User: The target is a cysteine peptidase family C39 domain-containing protein from Bacteroidota.

Target sequence: MKKTFPFYKQPDSKDCGPTCLRIVAKHYGKLITLQKIREVSETTREGSNLLKLSDAAEAIGFKTIGVKLEFNKLKEAPLPLIVHWNKNHFAVVYKIKKNEVFISDPAYGLIKYSITDFINHWIGNNADENTKEGVALLLETTPKFKEQNWEETDKTSVKFLFSYFFKHKSLIIQL

Starting minibinder: DLEELRRLARAGDYDEAAFLGWRLFKRYVKEGRIEEAREVIRILREALGDDPVSFYEELMEAQ

Modelled complex:
């Protein structure tokens, strides 16, 4: 059965970083609310600060390192990872193919980009002849992340929602 | 601490030095301990070269 990569919509433009962390955590099987991330990390809603994002990620049990690197090096990095995006946003990269980069963007959803379009968003418009590197946060799970009492993905909730939809979709359309 | 970072760098444990260096750098910048943040940069430059560390200098000036 095919799985899609996680997506969460940021409630506010200031929440892109914490929402990226929710997306990555769900990929690793942990459900963490945005409120919980804010409480544990003492992260404010303000800005797209890489250092604050790294601190928030470490507070929920990731090991991180911020890097500035060329796309060829990014292709070798462990996925998923978080990239700085359009100078003032963050997005999750979860797959890189020969000609496409796959993003879970807290603002817009799951999007595929050509390599050229990805680089324009990642490095900034017209990396003025001297900017060939983009910013990323690399993440690795730790025992702290795996052992924390985060809410697991609830398989029972999925079955319950399916049953609920059947009850409420009992409307019979004639003709 | 810085002494642990120096040990890792001298022992050639470059991956661990990079991770610890990142964590110490963030803490020192947040706490306004600029000279200690510069020492992290110096240790990492010696162990890892100039390219990885130029980013840390950018981050310090942007704060």
């Amino acid at each position: 059965m095919k799985k899609t990569f996680p997506f969460y919509k940021q409630p506010d433009s200031k929440d892109c970083g914490p929402t990226c962390l929710r997306i990555v955590a769900k990929h690793y099987g942990k459900l963490i609310t945005l409120q919980k991330i804010r409480e544990v990390s003492e992260t404010t809603r303000e800005g797209s600060n890489l250092l604050k994002l790294s601190d928030a990620a470490e507070a929920i049990g990731f090991k991180t390192i911020g890097v500035k690197l060329e796309f060829n090096k990014l292709k070798e990095a462990p996925l998923p990872l978080i990239v700085h995006w359009n100078k003032n946003h963050f997005a999750v990269v979860y797959k890189i193919k020969k000609n496409e980069v796959f993003i879970s963007d807290p603002a817009y959803g799951l999007i595929k980009y050509s390599i050229t379009d990805f680089i324009n968003h990642w490095i900034g418009n017209n990396a003025d002849e001297n900017t060939k590197e983009g910013v990323a946060l690399l993440l690795e799970t730790t025992p702290k992340f795996k052992e924390q009492n985060w809410e697991e993905t609830d398989k029972t909730s999925v079955k319950f929602l399916f049953s609920y939809f059947f009850k409420h979709k009992s409307l019979i359309i004639q003709l | 601490d810085l002494e642990e970072l120096r040990r890792l760098a001298r022992a050639g444990d470059y991956d661990e030095a990079a991770f610890l260096g990142w964590r110490l750098f963030k803490r020192y910048v947040k706490e306004g301990r600029i000279e200690e943040a510069r020492e992290v940069i110096r240790i990492l430059r010696e162990a890892l070269g100039d390219d990885p560390v130029s980013f840390y200098e950018e981050l310090m000036e942007a704060q």

Advisor: All structures and binding outcomes here are computed predictions, not measurements.

User: The first trial is E58->Q. Binder E58, in helix 4, forms a salt bridge with target K68. Which way does binding move?

Advisor: Predicted binding hardly moves. Q58 hydrogen-bonds to target K68, so a neutral polar partner seems sufficient. The starting design remains the running best.

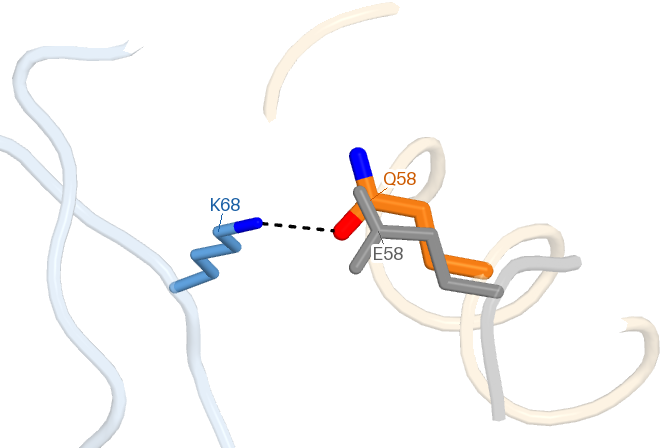
E58->Q beside target K68, with the old side chain gray, the new one orange and target residues blue. These views use one predicted model apiece and draw its polar contacts as dashes; only those that persist from model to model count as bonds in the text.

User: Q63->H changes a binder loop residue resting on target L51. Is binding tighter or looser than with the running best?

Advisor: Neither, by prediction, so Q63 stays. Histidine makes no lasting target contact, suggesting the original one is dispensable.

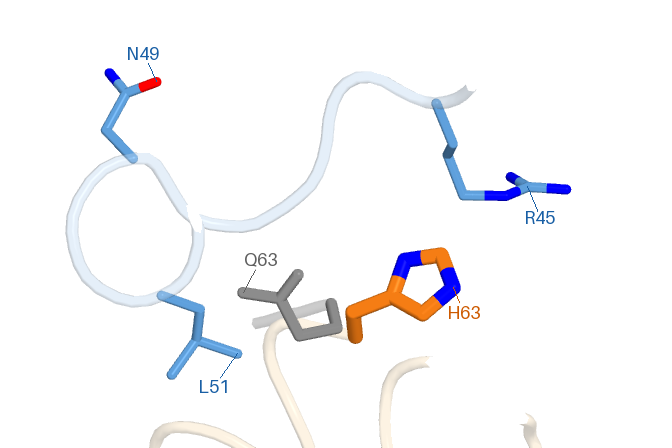
Q63->H with target R45, N49 and L51.

User: Binder A18, in helix 2, only grazes target I65. Does A18->Y make a stronger binder or a weaker one?

Advisor: An about equivalent one is predicted, and A18 stays. Tyrosine lies against target I65 and F166, while binder W22 loses contact with target L50, possibly offsetting any gain.

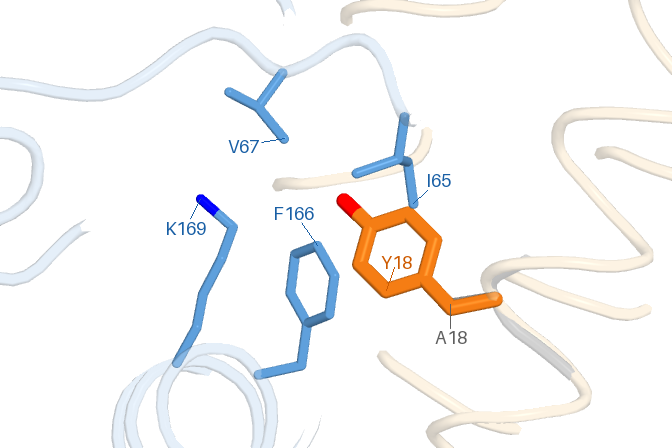
A18->Y near target I65 and F166, with the old binder overlaid on the new pose.

User: Binder F19, in helix 2, covers target K63, T64 and I65. How does F19->T shift binding?

Advisor: No clear shift is predicted, and F19 stays. Threonine touches only target K63, so the ring's broader coverage appears nonessential.

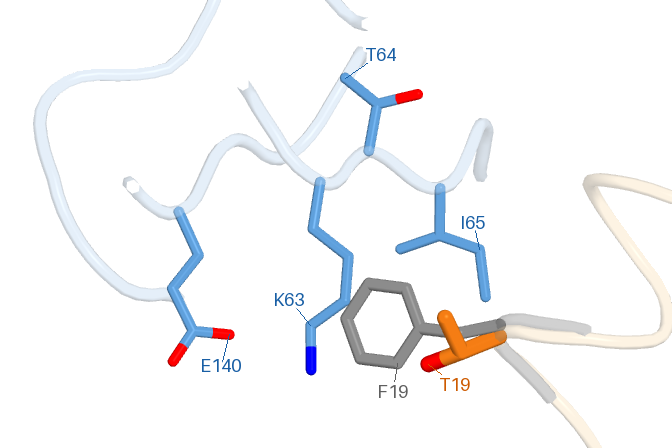
F19->T with target K63, T64, I65 and E140.

User: Binder W22, in helix 2, nestles against target L50, L51, S54, I65 and G66, hydrogen-bonding to that serine. Does W22->R tighten or loosen binding?

Advisor: Predicted binding is far looser, so the mutation is dropped. No reliable bound arrangement emerges. A flexible, charged side chain probably suits this largely nonpolar patch poorly.

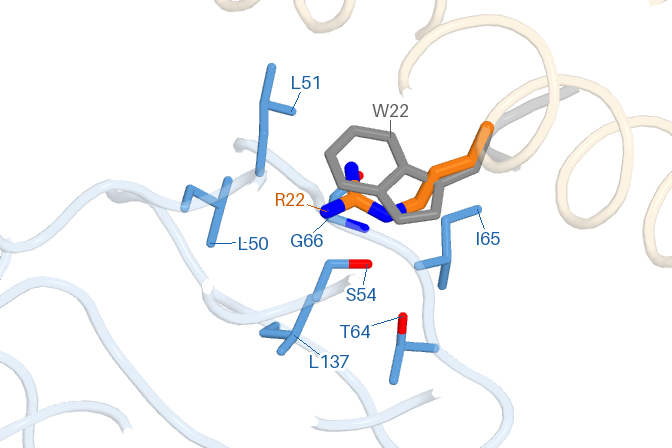
W22->R overlaid on the earlier pose, near target L50, L51, S54 and I65.

User: A18->E puts an acid where the binder's alanine brushes target I65. Stronger or weaker?

Advisor: Neither; modelled binding is similar, and alanine remains. E18 rests against target I65. With both tyrosine and glutamate tolerated, this position looks permissive.

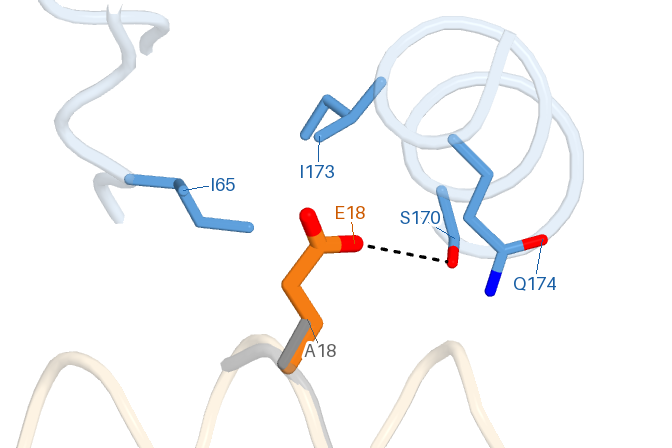
A18->E near target I65, S170, I173 and Q174, with the old binder overlaid on the new pose.

User: W22->T shrinks the binder residue spanning target L50, L51, S54, I65 and G66. Which direction does binding take?

Advisor: It deteriorates sharply in the prediction, and W22 stays. The variant has no dependable placement on the target. Threonine is probably too short to span the patch.

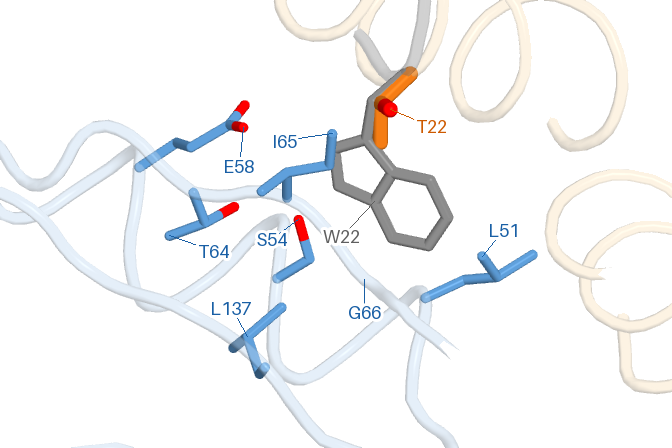
W22->T overlaid on the earlier pose, near target L51, S54, I65 and G66.

User: W22->Y offers that same target patch a different aromatic ring. Tighter or looser?

Advisor: Far looser, as modelled, so tryptophan is retained. Again, no trustworthy pose emerges. An aromatic hydrogen-bond donor is apparently not enough; the size and shape of tryptophan's fused rings likely matter.

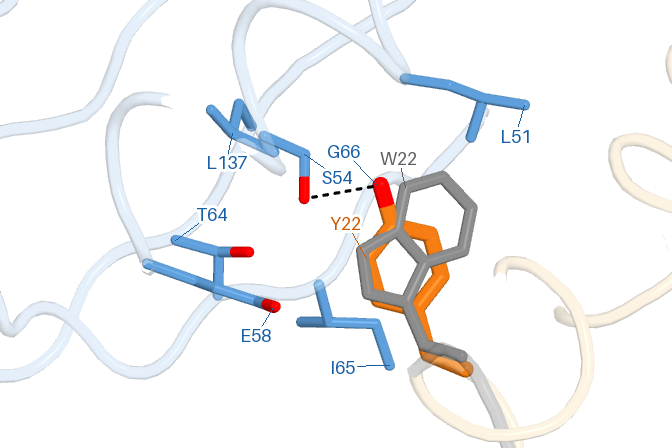
W22->Y with target L51, S54, I65 and G66.

User: Binder K26, in helix 2, touches target L51, hydrogen-bonds to target S54 and forms salt bridges with target D55 and E58. Is K26->R stronger or weaker?

Advisor: Stronger by prediction, and it becomes the running best. R26 keeps the packing and salt bridges, though not the hydrogen bond. Binder A18 settles against target I65, binder F19 reaches target E140, and binder W22 gains a hydrogen bond to target T64 while leaving target L51. Lysine already paired with both acids, and the contacts do not single out a cause.

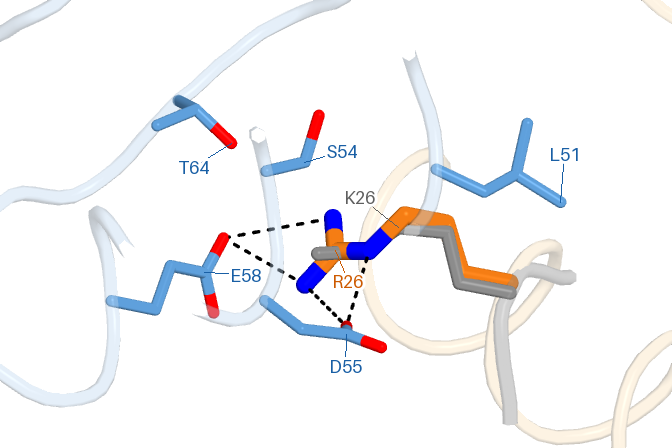
K26->R with target L51, S54, D55 and E58.

User: Binder F55, in helix 4, sits against target L50, G66, V67, K68 and V135. Which way does F55->M move binding?

Advisor: Predicted binding deteriorates, so F55 stays. Methionine touches the same residues, but the pose shifts and binder W22 regains target L51. A rigid, flat ring may fill this site better than a flexible chain.

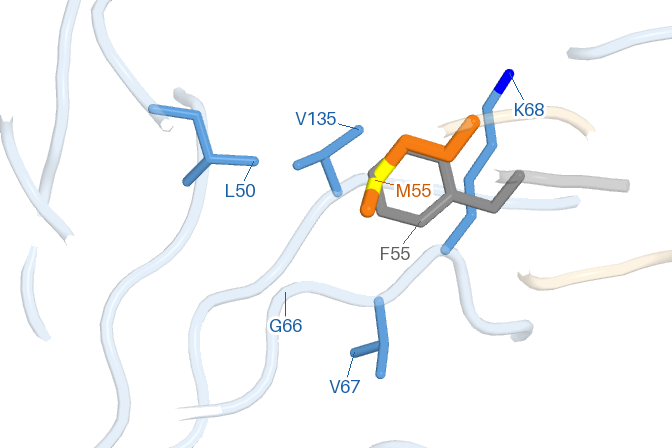
F55->M with target L50, G66, V67, K68 and V135.

User: Binder D15, in helix 2, has no consistent target partner. Does D15->R bind more tightly or more loosely?

Advisor: More tightly, the prediction says, and it joins K26->R in the running best. R15 forms a salt bridge with target E140 and lies against target V158 and L161, despite the nearby positive charge of target K63. The binder repositions, its R23 pairing with target E58 and its A18 leaving target I65. Arginine's charge and reach plausibly both help.

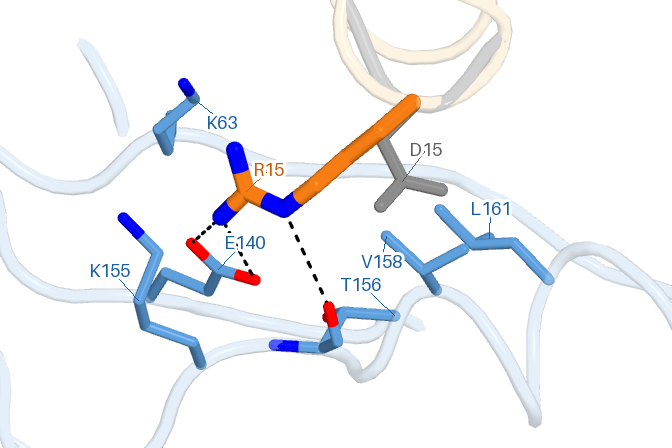
D15->R near target K63, E140, V158 and L161, with the old binder overlaid on the new pose.

User: Binder S54, in helix 4, makes no regular target contact. Is S54->R stronger or weaker?

Advisor: Neither; expected binding is about equal, and serine remains. Arginine finds no stable partner either, probably because it lies too far from the target.

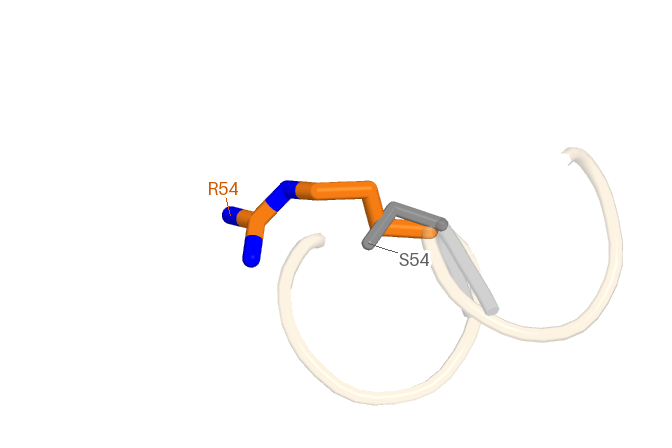
Binder S54->R, with no target residue close enough to draw.

User: Binder D51, in helix 4, touches target K167 and hydrogen-bonds to target H168. How does binding change with D51->E?

Advisor: No clear change is predicted, so D51 stays. E51 loses those contacts and approaches the similarly charged target E133. The contacts do not explain why this costs so little.

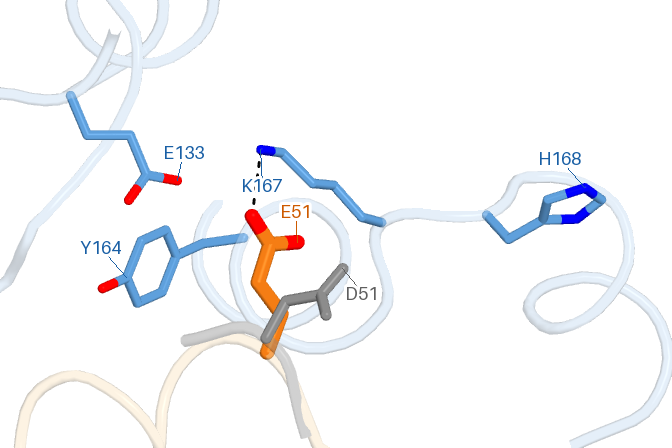
D51->E with target E133, K167 and H168.

User: R26->N replaces the binder arginine that touches target L51 and S54 and pairs with target D55 and E58. Tighter or looser?

Advisor: It is predicted to bind about as well, and R26 stays. N26 loses the salt bridges but contacts target L51 and hydrogen-bonds to its backbone. Binder R23 adds packing against target E58, while binder W22 lets go of target T64. The new contacts may compensate; the lost salt bridges appear nonessential in this design.

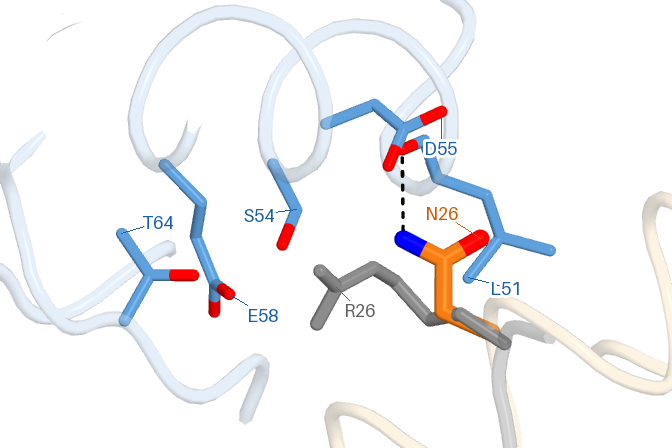
R26->N with target L51, S54, D55 and E58.

User: Binder K30, in helix 2, just skims target T44 and D55. Is K30->P stronger or weaker?

Advisor: Far weaker in the prediction, so it is discarded. P30 has no persistent target contact, although binder R26 gains a hydrogen bond to target S54 and packing against target D55 and E58. Proline lacks the backbone hydrogen a helix needs, so a disturbed helix is a likelier cause than lost contacts.

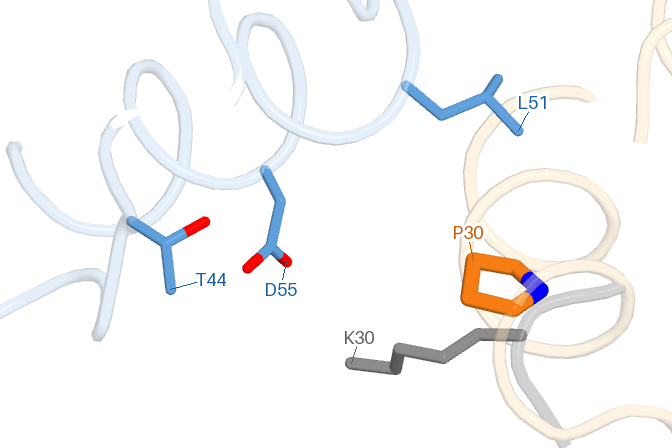
K30->P with target T44, L51 and D55.

User: F55->E replaces the binder ring lying against target L50, G66, V67, K68 and V135. Which way does binding go?

Advisor: Steeply downward, by prediction, and F55 stays. E55 forms a salt bridge with target K68 but otherwise retains only target V135. The pose shifts: binder A18 meets target I65, binder Y56 hydrogen-bonds to the backbone of target G66, and binder D51 nears another acid, target E133. The new interactions apparently cannot replace the ring's nonpolar fit.

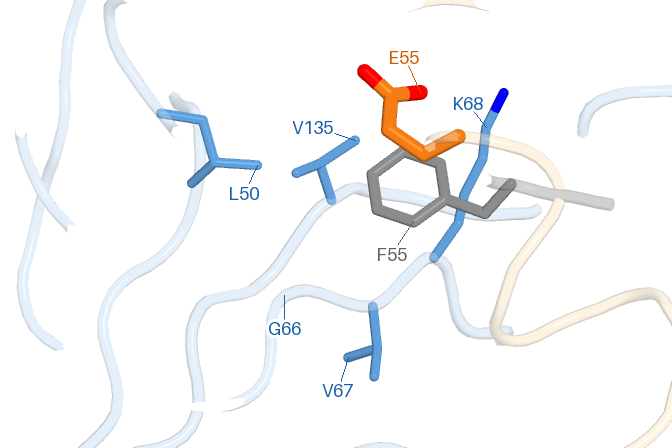
F55->E with target L50, G66, V67, K68 and V135.

User: Which design is best overall?

Advisor: The one carrying D15->R + K26->R, predicted to bind far better than the start, with a confidently modelled interface.

Its sequence: DLEELRRLARAGDYREAAFLGWRLFRRYVKEGRIEEAREVIRILREALGDDPVSFYEELMEAQ

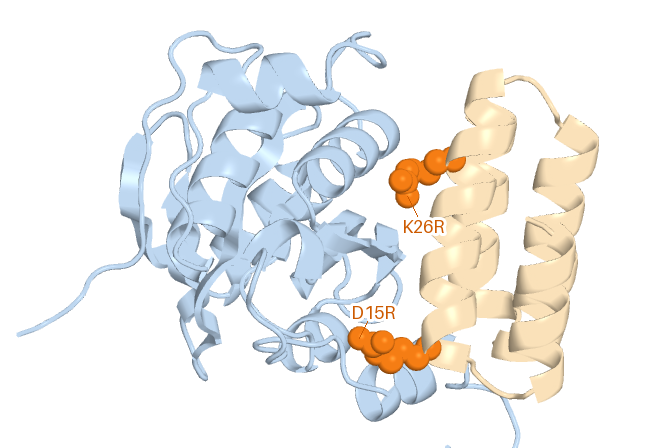
The final complex, with the target pale blue, the binder pale orange and the side chains from D15->R + K26->R as orange spheres.

User: What does this target want from a binder?

Advisor: The predictions favor aromatic anchors: binder W22 on the target patch around L50, S54 and I65, and binder F55 against target G66 through K68 and V135. They also favor arginine at binder position 15, reaching target E140, V158 and L161. At binder position 26, facing target L51, D55 and E58, arginine beats lysine, though asparagine does about as well as arginine once R15 is present.

Binder positions 18, 19, 51, 54, 58 and 63 tolerate the mutations tried without clear gain. The predictions argue against replacing W22, even with tyrosine, exchanging F55 for a flexible or acidic side chain, or putting proline into helix 2 at position 30.